Student: The target is molybdopterin-guanine dinucleotide biosynthesis protein B from Larsenimonas rhizosphaerae: MPHDSSPAPVVTLGISGFSNSGKTTLIEAMVSRMAGPSCIVVVIKHSHHHVVPFQPGSDSERFRSAGASDVLLSAANGLEQQGQWCPGVLPTLKELLNYAGKSAPDLVLLEGFKDVAGLPRLWLHRGNHLPSEQEEAYLARSLAVVTDYPALFPALTRLPLDNPDEVARWVQLWRAGFTSTNE

The starting nanobody, numbered sequentially along its chain, is: QVKLEESGGGSVQAGGSLRLSCAASGHLSNAIIMGWFRQVPGKEREGVARIQIDDGITWYADSVRDRFTISQDNAKNTVYLQMNSLKLEDTAIYYCTLRLGDRGNPFIEYYVWGQGTQVTVSS

Backbone model:
Amino acid sequence: MPHDSSPAPVVTLGISGFSNSGKTTLIEAMVSRMAGPSCIVVVIKHSHHHVVPFQPGSDSERFRSAGASDVLLSAANGLEQQGQWCPGVLPTLKELLNYAGKSAPDLVLLEGFKDVAGLPRLWLHRGNHLPSEQEEAYLARSLAVVTDYPALFPALTRLPLDNPDEVARWVQLWRAGFTSTNE
Amino acid sequence: QVKLEESGGGSVQAGGSLRLSCAASGHLSNAIIMGWFRQVPGKEREGVARIQIDDGITWYADSVRDRFTISQDNAKNTVYLQMNSLKLEDTAIYYCTLRLGDRGNPFIEYYVWGQGTQVTVSS
Repeated sequence: MPHDSSPAPVVTLGISGFSNSGKTTLIEAMVSRMAGPSCIVVVIKHSHHHVVPFQPGSDSERFRSAGASDVLLSAANGLEQQGQWCPGVLPTLKELLNYAGKSAPDLVLLEGFKDVAGLPRLWLHRGNHLPSEQEEAYLARSLAVVTDYPALFPALTRLPLDNPDEVARWVQLWRAGFTSTNE
Repeated sequence: QVKLEESGGGSVQAGGSLRLSCAASGHLSNAIIMGWFRQVPGKEREGVARIQIDDGITWYADSVRDRFTISQDNAKNTVYLQMNSLKLEDTAIYYCTLRLGDRGNPFIEYYVWGQGTQVTVSS
């Protein structure tokens, strides 16, 4: 697609929430909907734990099978990228984003990274319980809440946790709203 | 508008060298990275090399490492790709690219693509 049209912008989007909020499942579903010749998707995930690389059913395998062009897993004991394990490599977020650029992605999805300033993100909230003060602070900095209990968040943009197709569609519309800088 | 003008493509025998050039013009204050992708028709595009404009940090695909060198001339807003020891598999259309940052959000970027220049390597 050289020169003849303004392409959709390249964005980095966080998919954040507390443990067991459904981040991995949502990202897998979003990738399966969005990835293709017109939208190259890279997924980045950080874990504070040691991982055994290439386990069957791993998050990396799920994201690749869903269509991600690359999956960058940054763990306490190394880095997985381009299907290879690099023991002892512990990159910063800036380095991870640079590595993601090797695929020329249209979209980079960050699983987690809830404390990154300026990162546009969706916040996942599962369950019928009010957010804590800590969670409210994260929600205040988010584009939308993805939830199975939208009545808890009447003042926010709400997306259905149980309908990933709608979430993916919303993200594509949101992404398409950015203008090329050559305008 | 931002525009990219590519030159330097052509035909060469295996083992030979070519040098590609790409000149950027227009409003460039938010330019971040210039680089090169290549595409064989019917296949996905492949990143070849890129250079970060502000600090000169480079990256190369494994397939071209140690054979290709990217460099910049910031006074002319131009990048060059020196391609040595060319192989048959380097035959592709080569596209210059420029990544621009959004004014308000560092997590939003835009690609500008050149028209492409053919590189053909023959035995």

Tutor: All the structures and binding outcomes we discuss are computed predictions, not measurements.

Student: The first step is F107I. The binder's Phe107, in CDR3, shares a backbone hydrogen bond with target Thr12 and rests against Thr12, Leu97, Val116, Gly118, Leu119 and Pro120. Does the mutant attach better?

Tutor: No, it is predicted to attach less well, and it has no reliable pose. Isoleucine is hydrophobic too, but probably cannot cover this patch as a flat ring does.

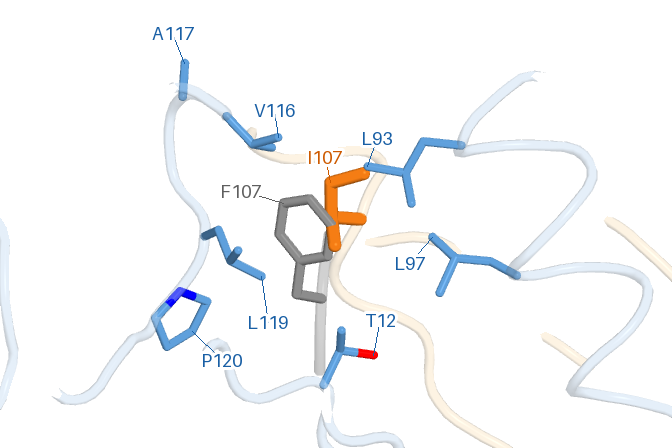
F107I near target Thr12, Leu97 and Leu119, with the old side chain gray, the new one orange and target residues blue. Only one of the repeated predictions is pictured each time, with dashes for its possible hydrogen bonds; the description keeps to bonds found in a majority of the models.

Student: The binder's Tyr110, also in CDR3, touches target Pro9, Phe178, Thr179 and Ser180, and hydrogen-bonds to the Thr179 backbone. Does Y110N reduce affinity?

Tutor: Yes, predicted affinity drops, and the binder's placement becomes uncertain. Asparagine likely lacks the reach and surface to meet those residues.

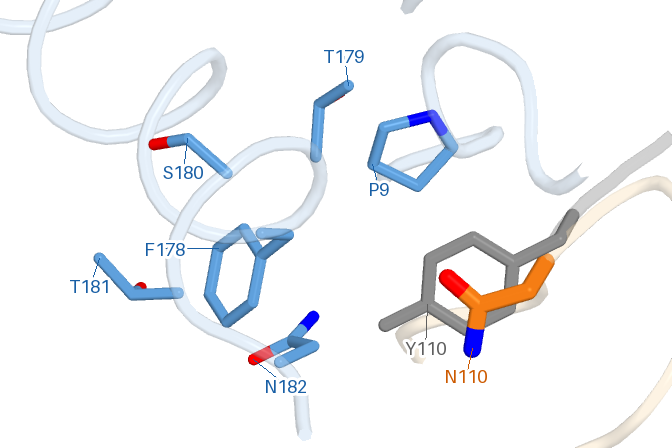
Y110N beside target Pro9, Phe178, Thr179 and Ser180.

Student: F107T removes the binder's ring from target Leu97 and Leu119. In which direction does it push binding?

Tutor: Downward in the predictions, with no convincing pose. Small, partly polar threonine probably leaves much of that greasy patch uncovered.

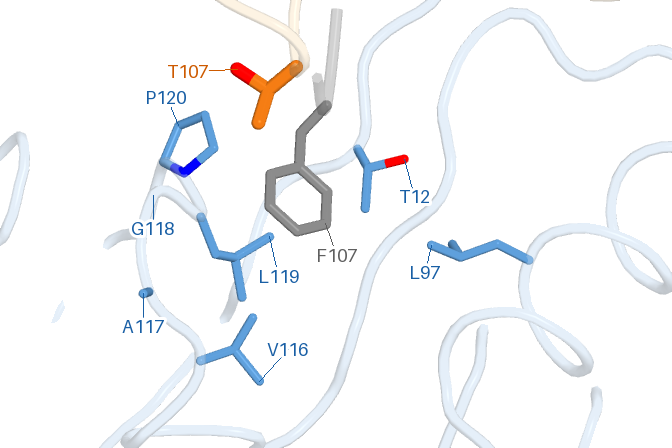
F107T laid onto the earlier pose, near target Thr12, Leu97 and Leu119.

Student: The binder's Leu100, in CDR3, has no steady contact with the target. Is attachment better after L100H?

Tutor: No, it is predicted to be about as before. Histidine finds no lasting partner either, which may explain the indifference. The mutation is not kept.

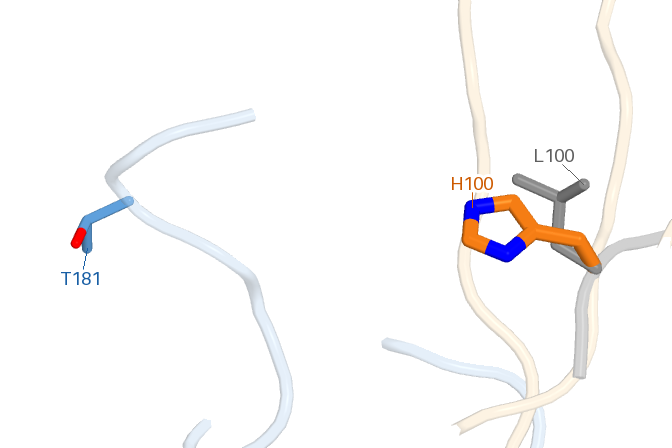
L100H with target Thr181.

Student: Trp59, in the binder's CDR2, leans on target Lys102. Does W59Q lower affinity?

Tutor: Yes, modelled affinity falls, and no clear docking emerges. Glutamine presumably gives up the ring's contact with the lysine without offering a charge in return.

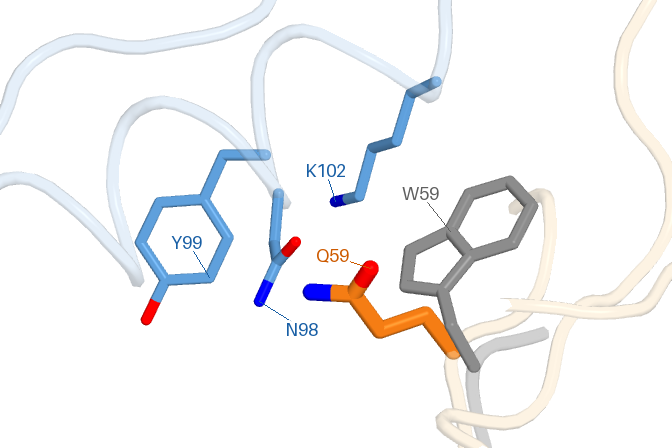
W59Q near target Asn98, Tyr99 and Lys102.

Student: Y110K puts lysine where the binder's tyrosine meets target Pro9 and Phe178. Which way does binding move?

Tutor: Downward, as computed, and the pose is in doubt. With asparagine also faring worse, these nonpolar neighbours seem to prefer a ring to a polar or charged tip.

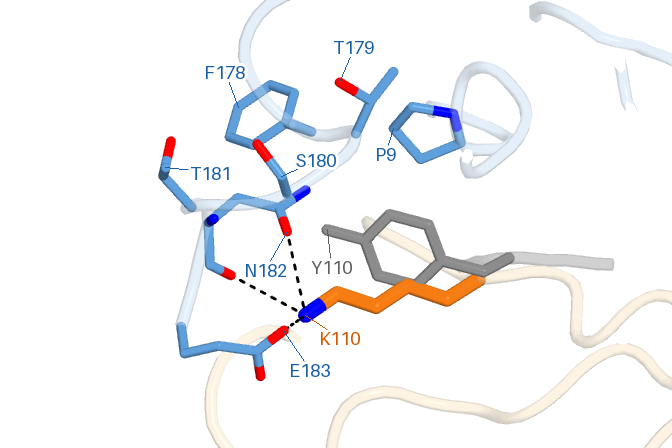
Y110K beside target Pro9, Phe178 and Thr179.

Student: Gly104 in the binder's CDR3 lacks a consistent target contact. Does G104R improve attachment?

Tutor: No, predicted attachment stays about the same. The arginine does not settle on the target, though the binder's Tyr111 gains contact with target Pro7. The starting sequence remains the working design.

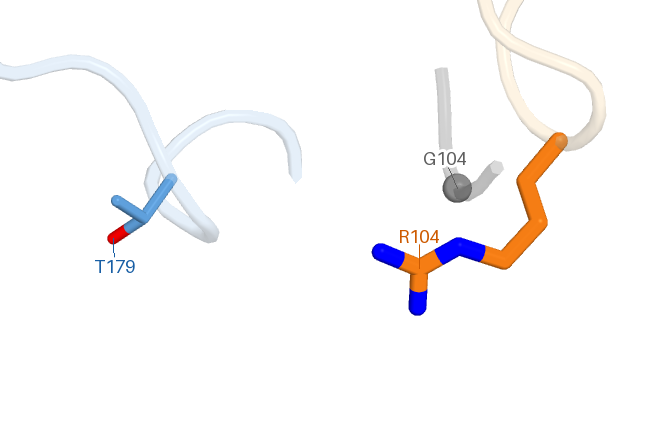
G104R with target Thr179.

Student: F107P replaces the binder residue whose backbone pairs with target Thr12. Does it weaken affinity?

Tutor: Yes, expected affinity is lower, with no dependable placement. Proline has neither an aromatic ring nor a backbone NH, so it may compromise both the packing and the pairing.

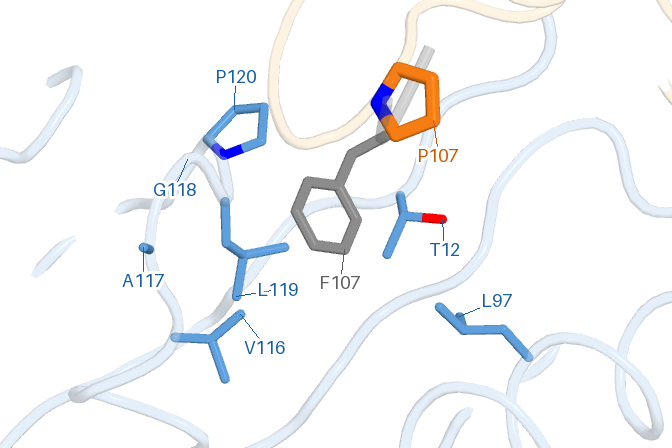
F107P laid onto the earlier pose, near target Thr12, Val116 and Pro120.

Student: The binder's Arg50, in CDR2, only grazes target Asn98, Gly101 and Lys102. Where does R50S send binding?

Tutor: Downward in the model, leaving the pose unresolved. Such faint contacts hardly explain that, though serine may be too short to reach this target helix.

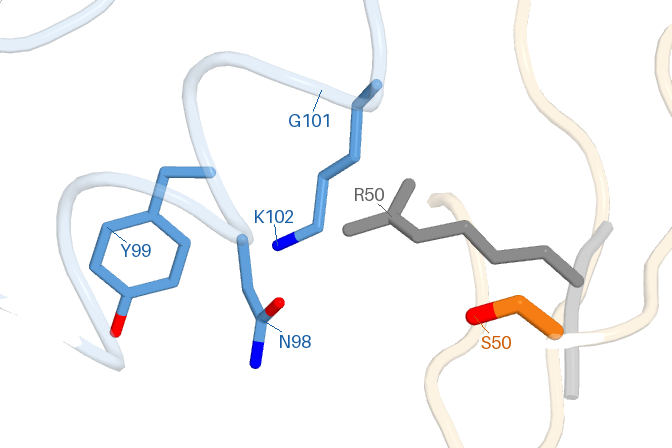
R50S near target Asn98, Gly101 and Lys102.

Student: W59D swaps the binder's tryptophan against target Lys102 for aspartate. Does the binder hold on better?

Tutor: Yes, it is predicted to, and this becomes the working design. Asp59 forms a salt bridge with Lys102. Since neutral glutamine does worse here, the charge is the likely reason. The binder's Phe37 also gains contact with Lys102, and its Arg50 and Arg99 engage target Asn98, while its Tyr110 stops resting on target Thr179 and Ser180.

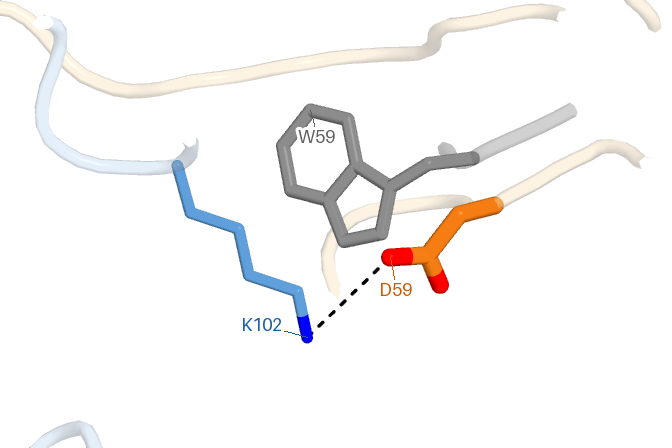
W59D beside target Lys102.

Student: In that design, the binder's Arg99, in CDR3, hydrogen-bonds to target Asn98. Does R99N cost affinity?

Tutor: Yes, the predicted loss is large, and the complex has no trustworthy arrangement. Asparagine can form hydrogen bonds, but probably cannot span the same distance.

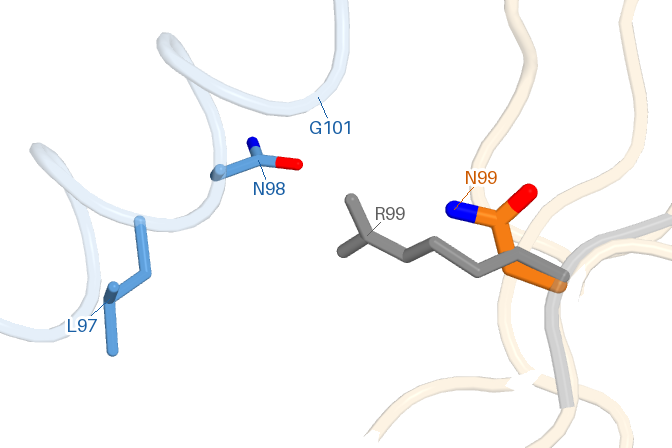
R99N laid onto the earlier pose, near target Leu97, Asn98 and Gly101.

Student: The binder's Arg50 now lies against target Asn98 and hydrogen-bonds to its backbone. In which direction does R50Y push binding?

Tutor: Steeply downward in the predictions, without a reliable pose. A rigid ring likely cannot reproduce the bonding geometry of a long, flexible arginine.

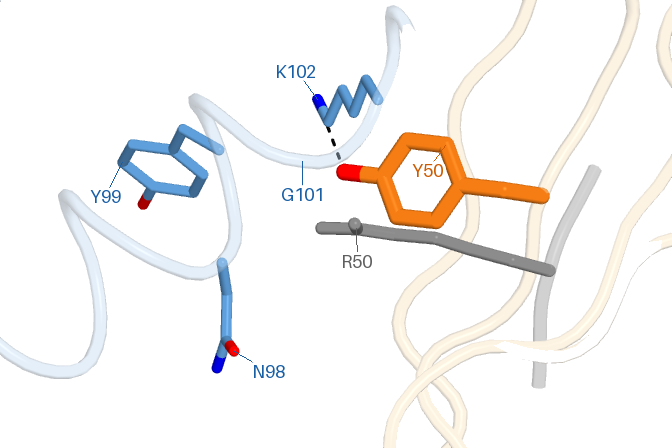
R50Y near target Asn98, Tyr99 and Lys102.

Student: R99M exchanges the binder's other arginine at target Asn98 for methionine. Is attachment better?

Tutor: No, it is predicted to be far worse, and the placement is unclear. Methionine keeps much of the length but cannot donate a side-chain hydrogen bond. Together with R99N, this suggests the position needs both reach and a donor, or perhaps the positive charge.

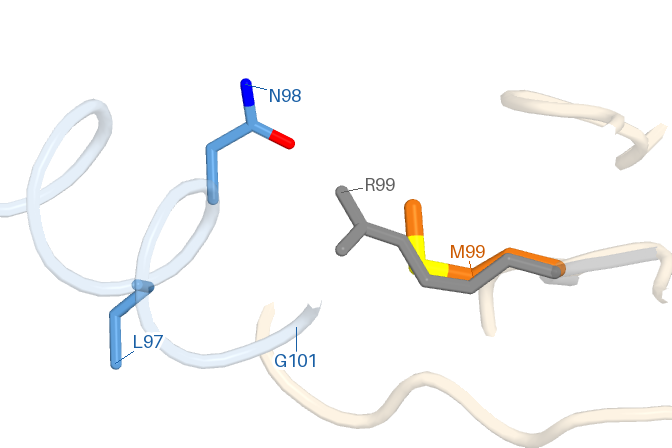
R99M laid onto the earlier pose, near target Leu97, Asn98 and Gly101.

Student: The binder's Tyr111, in CDR3, pairs its backbone with target Ala8, touches Val10 and Ala104, and hydrogen-bonds to the Gly101 backbone. Does Y111L reduce affinity?

Tutor: No, it raises predicted affinity and joins W59D in the working design. Leu111 keeps the Ala8 pairing and the Ala104 contact but drops the other two, while the binder's Gln52 gains a hydrogen bond to target Asn98. A smaller hydrophobic side chain may let the binder sit more comfortably against the helix.

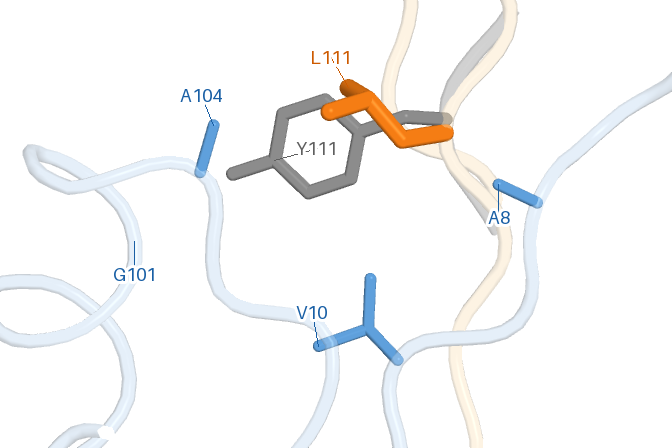
Y111L among target Ala8, Val10, Gly101 and Ala104.

Student: The binder's Phe107 still covers the patch around target Leu97 and Leu119, and now reaches Leu93 too. Which way does F107E take binding?

Tutor: Far downward, as modelled, with no credible docking. Burying a carboxylate among nonpolar side chains is probably costly, on top of losing the ring.

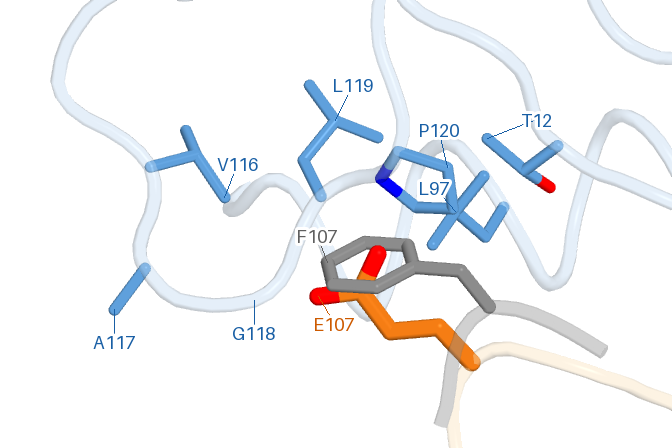
F107E laid onto the earlier pose, near target Leu97, Val116 and Leu119.

Student: Ile108, in the binder's CDR3, touches target Val11 and Phe178. Does the binder attach better after I108L?

Tutor: Yes, predicted attachment improves, and the working design takes on this mutation. Leu108 retains only the Phe178 contact, while the binder's Arg99 adds a hydrogen bond to the backbone of target Asn98. The local contacts don't explain the gain, though moving the side chain's branch point may ease the loop's fit.

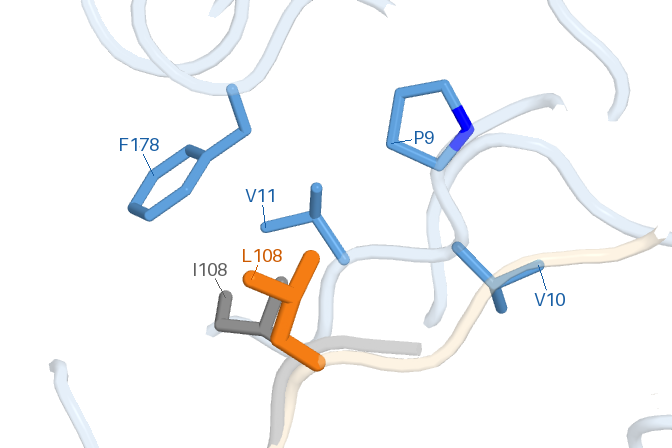
I108L near target Pro9, Val11 and Phe178.

Student: L108M changes that binder leucine, resting on target Phe178, to methionine. Does this step lower affinity?

Tutor: Yes, computed affinity declines, so leucine stays. Methionine touches more of the target, namely Pro9, Val11 and Phe178, and the binder's Arg99 comes to lie against target Asn98. But the binder's Arg50 and Gln52 each lose a hydrogen bond to Asn98, and Arg50 its packing there. Those losses may outweigh the added contact.

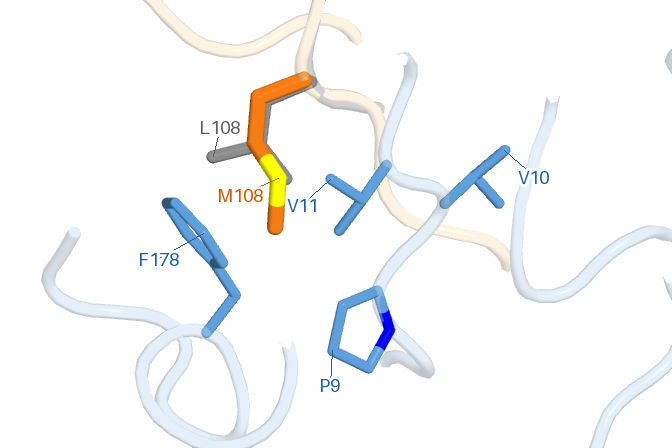
L108M near target Pro9, Val11 and Phe178.

Student: In the working design, the binder's Arg50 hydrogen-bonds to both the side chain and backbone of target Asn98, and touches Asn98 and Lys102, close to the lysine's positive charge. In which direction does R50Y push binding here?

Tutor: Sharply downward again in the predictions, with an uncertain pose. The bonds to Asn98 seem to be worth more than any relief from charge repulsion.

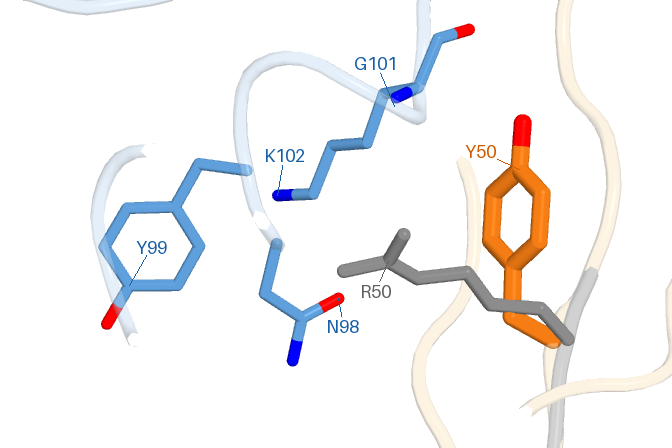
R50Y laid onto the earlier pose, near target Asn98, Gly101 and Lys102.

Student: Which design is best overall?

Tutor: The one carrying W59D/I108L/Y111L. It is predicted to bind far better than the start, with moderate confidence in the modelled interface. Its sequence is: QVKLEESGGGSVQAGGSLRLSCAASGHLSNAIIMGWFRQVPGKEREGVARIQIDDGITDYADSVRDRFTISQDNAKNTVYLQMNSLKLEDTAIYYCTLRLGDRGNPFLEYLVWGQGTQVTVSS

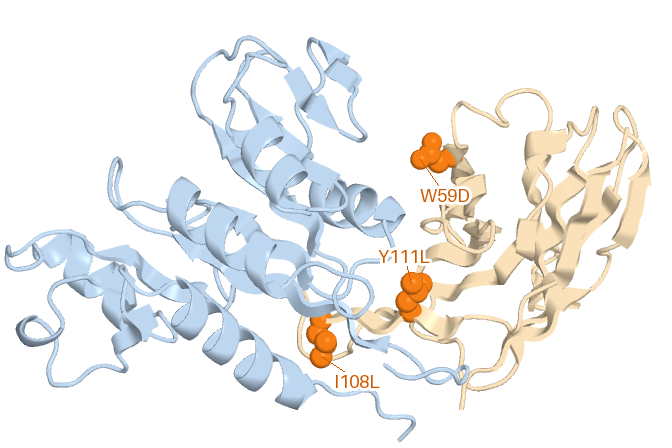
The whole final complex, with the target pale blue, the binder pale orange and the W59D/I108L/Y111L side chains as orange spheres.

Student: So what does this target want from a binder?

Tutor: The predictions favor a CDR3 that runs alongside a target strand, with binder residues 107, 109 and 111 pairing their backbones with target Thr12, Val10 and Ala8. Binder position 107 does best with phenylalanine over the hydrophobic patch, ahead of isoleucine, threonine, proline and glutamate. Leucine is favored at 108, against target Phe178, and at 111, against target Ala104, even though the alternatives touch more residues. Tyrosine beats asparagine and lysine at 110, although that comparison comes from the starting design, and the ring ends up against target Pro7.

At the target helix, the predictions favor polar partners: the binder's Arg50, Gln52 and Arg99 hydrogen-bonding to target Asn98, and a negative charge at binder position 59 facing target Lys102. They argue against glutamine at 59, and against trading either arginine for a shorter, aromatic or nonpolar side chain.